The starting design is a 64-residue minibinder against a Tryptophan repeat gene family protein; the target sequence shown may be just one domain of it.

Target sequence: MEMNKLIELGKWSEISIIENLSEEFMDKYQYQLDWGYICQAQNLSENFMRSHENKMVWNFISKYQNLTESFINDYQNKLNWDLISMYQNLSKINIEKFKHKLNWKLISQYQNMSESFKNKYENKINWKLFEKFNKNKK
Starting design: MKKLDFPEEKLASGDFTEEELDELIEILKELGATTIEEMEEVFRENGVPGHEPIVPVVKYLQRR

Computed backbone of the complex, before any changes:
């Protein structure tokens, strides 16, 4: 179904899930769109997230959006550190700065860790959980 | 109450295989939930967090 038809019918949940909405469109229709679906389904720039921070569903931002260290630092008290530990690319994060906020059990279960990362953080990693969950990669 | 017989941890995470999506979609159809609004109601009645399972279901249906 075409976008103009969905708008006419007021199908805002469907529109919010449609892949690749422009940020101009999301700004224009911000009061009709479902921001839970937007935060989960759309790729949001950090500038857009900063300018619409009161519309962000921060658990979905933590899980589904690719975040830089500067954004994580600025929003560290809004973001969900369990979801960051499970789903974010840790190579983009200053691990030493945030190692006490990170959930090392979840990192051990969910993350693909390099050999250098595993060597550096050997005493933080839960090796039983790591070995248990690496079987799921087959 | 319409009982949603599906693993709660999978519904809470929204992390589904294609086989799990096929099963979930059939359960939702049997419960009469074919629209987003109807699916939201089924999930709410069963204590499932709001948005997580709906986006993967909708995207999978559009792809198939």
């Amino acid at each position: 179904m075409e976008m103009n038809k969905l708008i006419e019918l007021g199908k805002w949940s469907e529109i919010s899930i449609i892949e690749n909405l422009s940020e101009e469109f999301m700004d224009k229709y911000q009061y009709q769109l479902d921001w839970g679906y937007i935060c989960q389904a759309q790729n949001l720039s950090e500038n857009f997230m900063r300018s619409h921070e009161n519309k962000m569903v921060w658990n979905f931002i933590s899980k589904y959006q690719n975040l830089t260290e500067s954004f994580i630092n600025d929003y560290q008290n809004k973001l969900n550190w369990d979801l960051i530990s499970m789903y974010q690319n840790l190579s983009k994060i200053n691990i030493e700065k945030f190692k006490h906020k990170l959930n090392w059990k979840l990192i051990s279960q969910y993350q693909n860790m390099s050999e250098s990362f595993k060597n550096k953080y050997e005493n933080k990693i839960n090796w039983k959980l790591f070995e248990k969950f690496n079987k799921n990669k087959k | 109450m319409k009982k949603l017989d599906f693993p709660e941890e999978k519904l809470a995470s929204g992390d589904f295989t294609e086989e799990e999506l096929d099963e979930l979609i059939e359960i939702l159809k049997e419960l009469g939930a074919t629209t987003i609004e109807e699916m939201e109601e089924v999930f709410r009645e069963n204590g499932v967090p709001g948005h997580e399972p709906i986006v993967p279901v909708v995207k999978y249906l559009q792809r198939r």

The binder sits mostly on target helices, with helix 4 doing much of the work. Its Val55 packs on the target's Ile17, Tyr37, Gln40 and Ala41, flanked by Ile54 on Tyr37 and Val58 on Ile17. His51 hydrogen-bonds to Asp34 and packs on Gly36, Tyr37 and Phe60. Charge matters at the edge: binder Asp15 and Glu52 both form salt bridges with Lys63. On helix 3, Ile36 packs on the target's Ser13 and Glu14, while Glu40 hydrogen-bonds to Tyr37 despite sitting near the like-charged Asp34.

Nothing here was measured: the structures are models, and each verdict on binding is a computer's call, drawn from how a structure prediction model rated the interface. Each candidate is compared with the parent, meaning the best design so far.

**Candidate 1: E40Q + K59F**

In this binder, E40Q + K59F is predicted to reduce binding. Gln40 keeps the hydrogen bond to Tyr37 and sheds the like charge near Asp34. At the end of helix 4, Lys59 had bonded to the backbone of Ala41; Phe59 instead packs on Ile17, Glu19 and Ala41. One likely cost is the lost polar bond, since phenylalanine's side chain can't replace it. The parent stays.

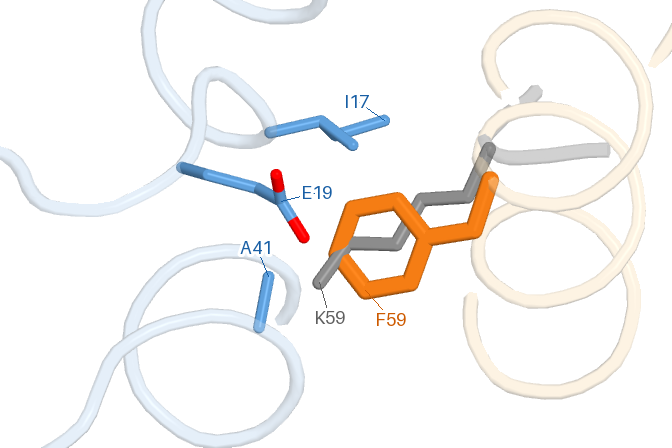
Close-up of K59F with the old side chain in gray, the new one in orange and target residues Ile17, Glu19 and Ala41 in blue. Each close-up shows one of several predicted models, with close polar atoms joined by dashes; the discussion ignores those that don't recur across predictions.

**Candidate 2: E52Y + V55Q**

Binding-wise, the E52Y + V55Q variant is predicted to be badly impaired. In the parent, Glu52 pairs with Lys63 and Val55 fills the greasy patch around Ile17 and Tyr37. With both replaced, the model no longer places the binder reliably, so there are no new contacts to read. Polar glutamine probably suits that patch poorly, but the pair can't be split. The parent stays.

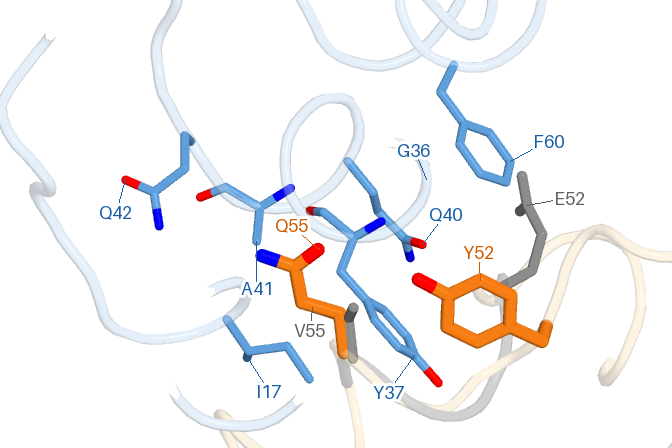
Close-up of E52Y and V55Q, the variant laid onto the earlier design's pose, near target residues Ile17, Tyr37, Gln40 and Phe60.

**Candidate 3: I36F + P56M**

Probably, I36F + P56M leaves the binder binding the target less tightly, going by the prediction. Yet Phe36 reaches further than Ile36 did, adding Ile17 and Tyr37 to Ser13 and Glu14. Pro56 had only grazed Gln40, and Met56 makes no lasting contact. Binder Glu37 even gains a salt bridge with Lys11. The contacts don't explain the drop. The parent stays.

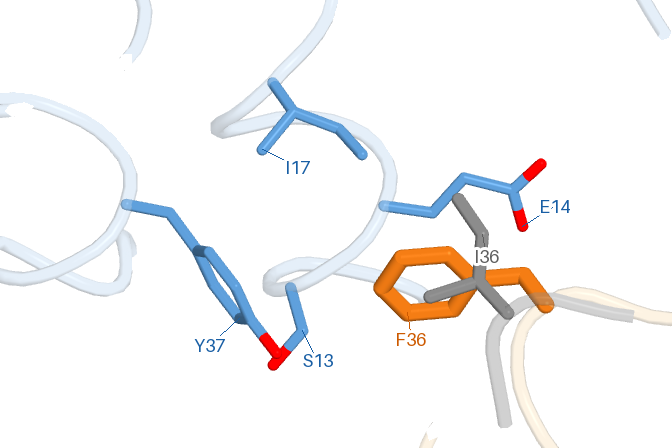
Close-up of I36F, the old binder laid onto the new pose, with target residues Ser13, Glu14, Ile17 and Tyr37.

**Candidate 4: I54E**

With I54E installed, the binder is expected to prove a far inferior binder. This is a single mutation, so the effect belongs to position 54. Ile54 packs on Tyr37 in the middle of helix 4; with Glu54, the predicted placement falls apart. The likely reason is that a charged side chain is a poor substitute for a greasy one against that ring. The parent stays.

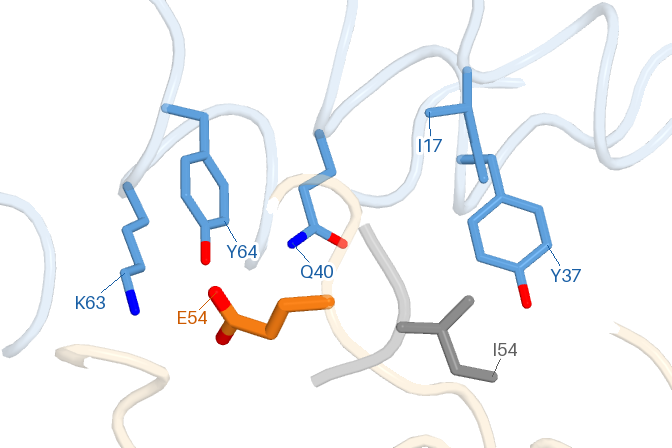
Close-up of I54E, the variant laid onto the earlier design's pose, near target residues Ile17, Tyr37, Gln40, Lys63 and Tyr64.

**Candidate 5: E52I**

Think of E52I as a neutral edit for binding, at least as predicted. Glu52's side chain gives a salt bridge with Lys63 and a hydrogen bond to Tyr64, and Ile52 loses both. It still packs on Phe60, and the backbone bond to Gln40 survives. Perhaps the greasy contact that remains makes up for the lost charge pairing. With no gain, the parent stays.

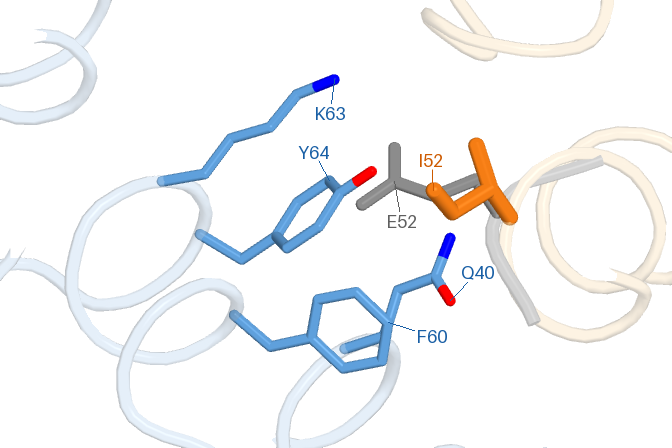
Close-up of E52I with target residues Gln40, Phe60, Lys63 and Tyr64.

**Candidate 6: S13T**

In this binder, S13T is predicted not to alter binding. The binder's Ser13, on helix 1, touches the target through its backbone, which hydrogen-bonds to Lys63. Thr13 keeps that bond. Since the side chain isn't what makes the contact, a slightly larger one probably matters little. The parent stays.

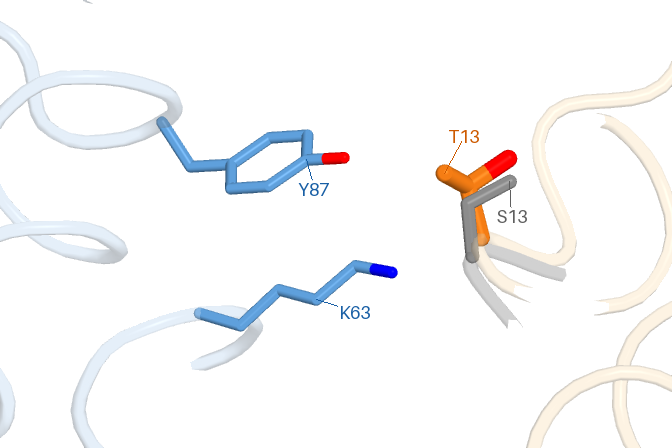
Close-up of S13T with target residues Lys63 and Tyr87.

**Candidate 7: D15M + V55N**

Binding-wise, the D15M + V55N variant is predicted to be severely impaired. Asp15, in a loop, pairs with Lys63 and hydrogen-bonds to Tyr87, while Val55 packs into the Ile17 patch. With both gone, the model can't settle on a placement. Met15 can't form a salt bridge and Asn55 is polar where the parent is greasy, so either could plausibly hurt. The parent stays.

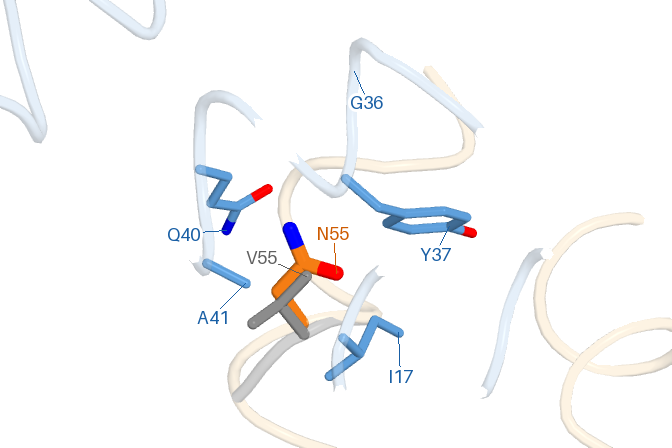
Close-up of V55N, the variant laid onto the earlier design's pose, near target residues Ile17, Gly36, Tyr37, Gln40 and Ala41.

**Candidate 8: I54M + K59E**

Probably, I54M + K59E leaves the binder binding the target much less tightly, the model suggests. Met54 still packs on Tyr37. Glu59 loses the bond to Ala41's backbone and only grazes that residue. Elsewhere, Glu37 gains a salt bridge with Lys11, but Ile36 lets go of the target's Ser13. The reversed charge at 59 may be part of the trouble, with the target's acidic Glu19 in the neighborhood. The parent stays.

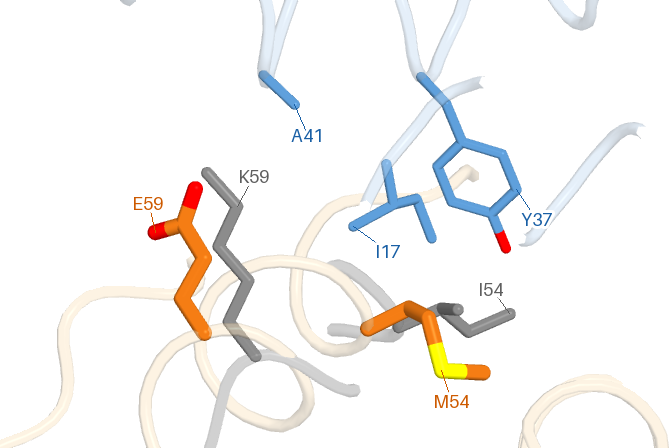
Close-up of I54M and K59E with target residues Ile17, Tyr37 and Ala41.

**Candidate 9: E40K + E52P**

With E40K + E52P installed, the binder is expected to prove a far inferior binder. Lys40 swaps the bond to Tyr37 for one to the target's Ser13. Pro52 gives up everything Glu52 had at Gln40, Phe60, Lys63 and Tyr64, and just brushes Tyr37. Proline generally sits badly inside a helix, which is a reasonable suspect here, though E40K isn't cleared. The parent stays.

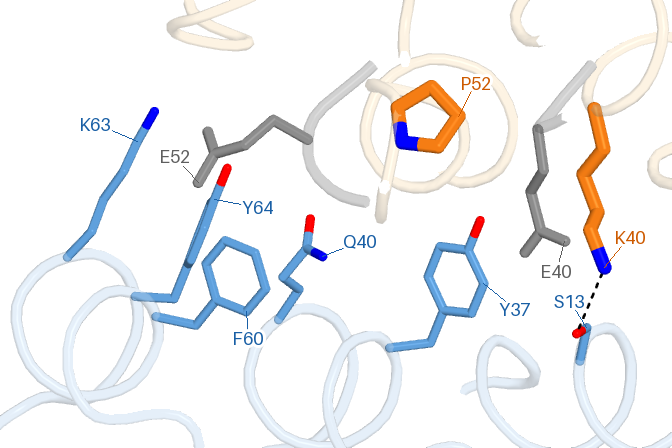
Close-up of E52P and E40K with target residues Ser13, Tyr37, Gln40, Phe60, Lys63 and Tyr64.

**Candidate 10: I36V + P56E**

Think of I36V + P56E as an upgrade to binding, by prediction. Val36 keeps Ser13 and Glu14 and adds Ile17. Glu56 only grazes Gln40 and Tyr64. Glu40 now bonds to the target's Ser13 and packs on Tyr37, while Lys59 loses its bond to Ala41's backbone. A smaller greasy residue may simply fit well at 36, but the pair shares the credit. Both mutations carry forward in the new parent.

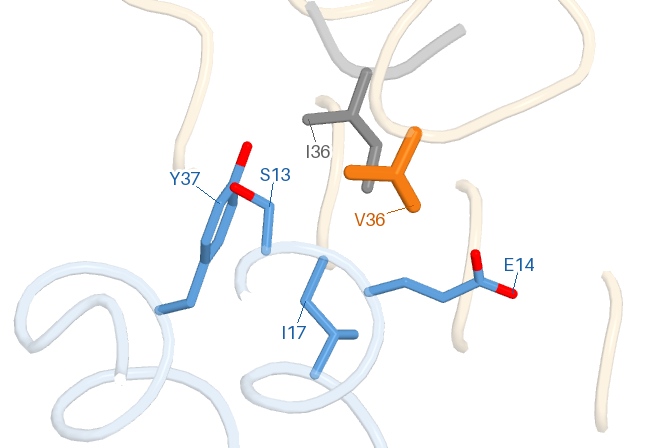
Close-up of I36V with target residues Ser13, Glu14, Ile17 and Tyr37.

**Candidate 11: E52V + I54L**

In this binder, E52V + I54L is predicted to reduce binding sharply. Val52 keeps only the backbone bond to Gln40, losing the Lys63 salt bridge and the contacts with Phe60 and Tyr64. Leu54 holds Tyr37 and adds Ile17, but Val36 drops Ile17. The lost contacts at 52 are the obvious suspect, though not an isolated one. The parent stays.

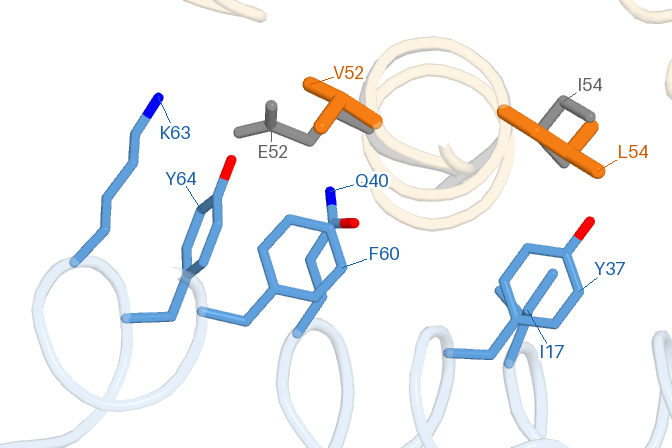
Close-up of E52V and I54L with target residues Ile17, Tyr37, Gln40, Phe60, Lys63 and Tyr64.

**Candidate 12: E8K + I54L**

Binding-wise, the E8K + I54L variant is predicted to be heavily impaired. Position 8, on helix 1, has no lasting target contact before or after. Leu54 again packs on both Ile17 and Tyr37, and Val36 again loses Ile17. That trade looks too small to account for such a large drop, so the cause stays open. The parent stays.

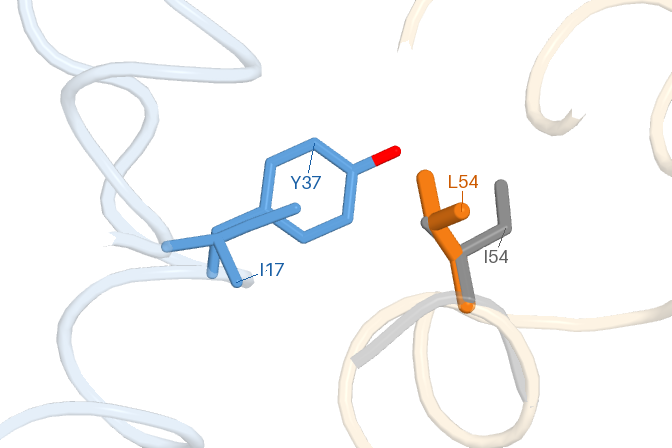
Close-up of I54L with target residues Ile17 and Tyr37.

**Candidate 13: E37D + E52R**

Probably, E37D + E52R leaves the binder binding the target far less tightly, on the model's reckoning. Asp37 keeps the salt bridge with Lys11. Arg52 retains only packing on Tyr64, and the binder's Ser13 and Asp15 both lose their bonds to Lys63. Putting a positive charge where Glu52 had paired with Lys63 likely invites repulsion. The parent stays.

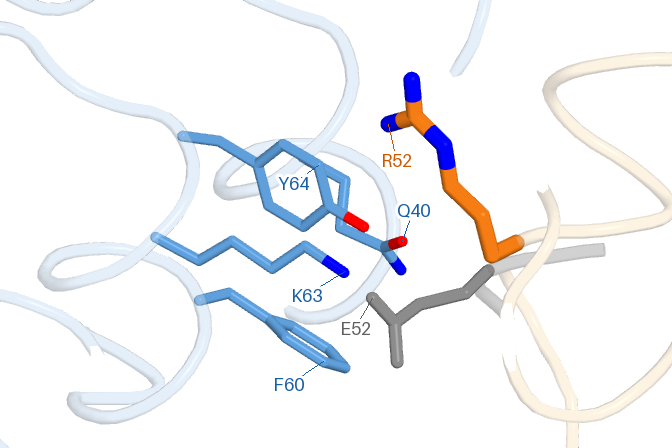
Close-up of E52R with target residues Gln40, Phe60, Lys63 and Tyr64.

**Candidate 14: P49D**

With P49D installed, the binder is expected to prove a superior binder. Position 49 lies in the loop before helix 4, and neither Pro49 nor Asp49 has a lasting contact with the target. No other contact changes, so the interface offers no explanation. As a lone mutation, it does own the effect. Asp49 joins the parent.

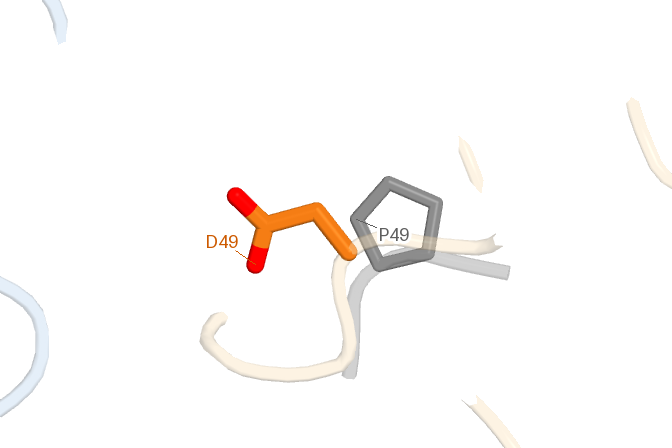
Close-up of P49D, where no target residue is close enough to be drawn.

**Candidate 15: K59T**

Think of K59T as a downgrade to binding, in the model's view. In this parent, Lys59 has no steady contact, and Thr59 barely reaches Glu19. The contacts alone don't explain the result; losing a positive charge near acidic Glu19 might contribute. The parent stays, Lys59 included.

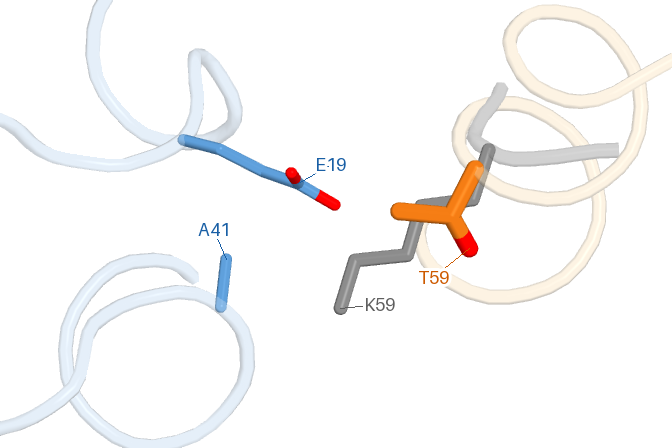
Close-up of K59T with target residues Glu19 and Ala41.

**Candidate 16: V55F + E56K**

In this binder, V55F + E56K is predicted to boost binding. Phe55 packs on Ile17, Gln40 and Ala41, giving up Tyr37. Lys56 bonds to and packs on Tyr64, despite the like charge of nearby Lys63. Lys59 now bonds to Ile17's backbone and packs on Glu19, and His51's backbone takes up a bond to Gln40 as Glu52's lets go. A larger greasy side chain at 55 plausibly helps, but the two mutations weren't separated. Both are kept.

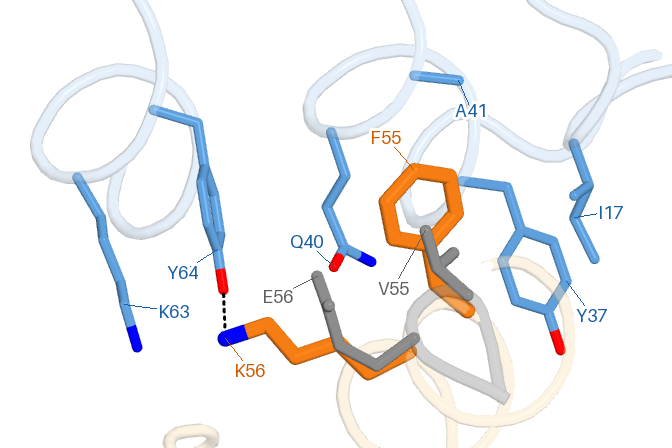
Close-up of V55F and E56K with target residues Ile17, Tyr37, Gln40, Ala41, Lys63 and Tyr64.

**Where it ends up**

The last parent is the overall best, predicted to bind far better than the start. It carries I36V + P49D + V55F + E56K.

Final design: MKKLDFPEEKLASGDFTEEELDELIEILKELGATTVEEMEEVFRENGVDGHEPIFKVVKYLQRR

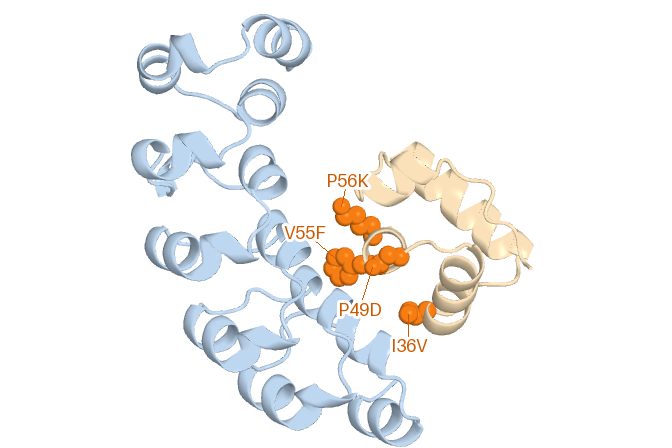
The whole final complex, target in pale blue and binder in pale orange, with the side chains that differ from the start as orange spheres.

**What this target wants from a binder**

The predictions favor a greasy core on helix 4, facing Ile17, Tyr37 and Ala41. Position 55 wants a hydrophobic side chain: valine works, phenylalanine came with a gain, and polar Gln or Asn appeared only in pairs that collapsed. Position 54 favors isoleucine. Glutamate alone is ruinous there, and the Met and Leu versions all fell in pairs, so even greasy swaps look risky. At 36, valine rode in on a winning pair and phenylalanine on a losing one, which hints at a modest size.

Around Lys63, keep Asp15 and be careful at 52. Isoleucine alone is tolerated there, so the salt bridge isn't strictly required, but Tyr, Pro, Val and Arg all sat in badly losing pairs. Position 59 favors lysine, near Glu19: threonine alone is worse, and Phe and Glu lost in company. Position 56 accepts Glu or Lys within winning pairs. Glu40 is worth leaving alone, since both replacements came in losing pairs. Finally, P49D is a reminder that a residue touching nothing on the target can still shift the prediction.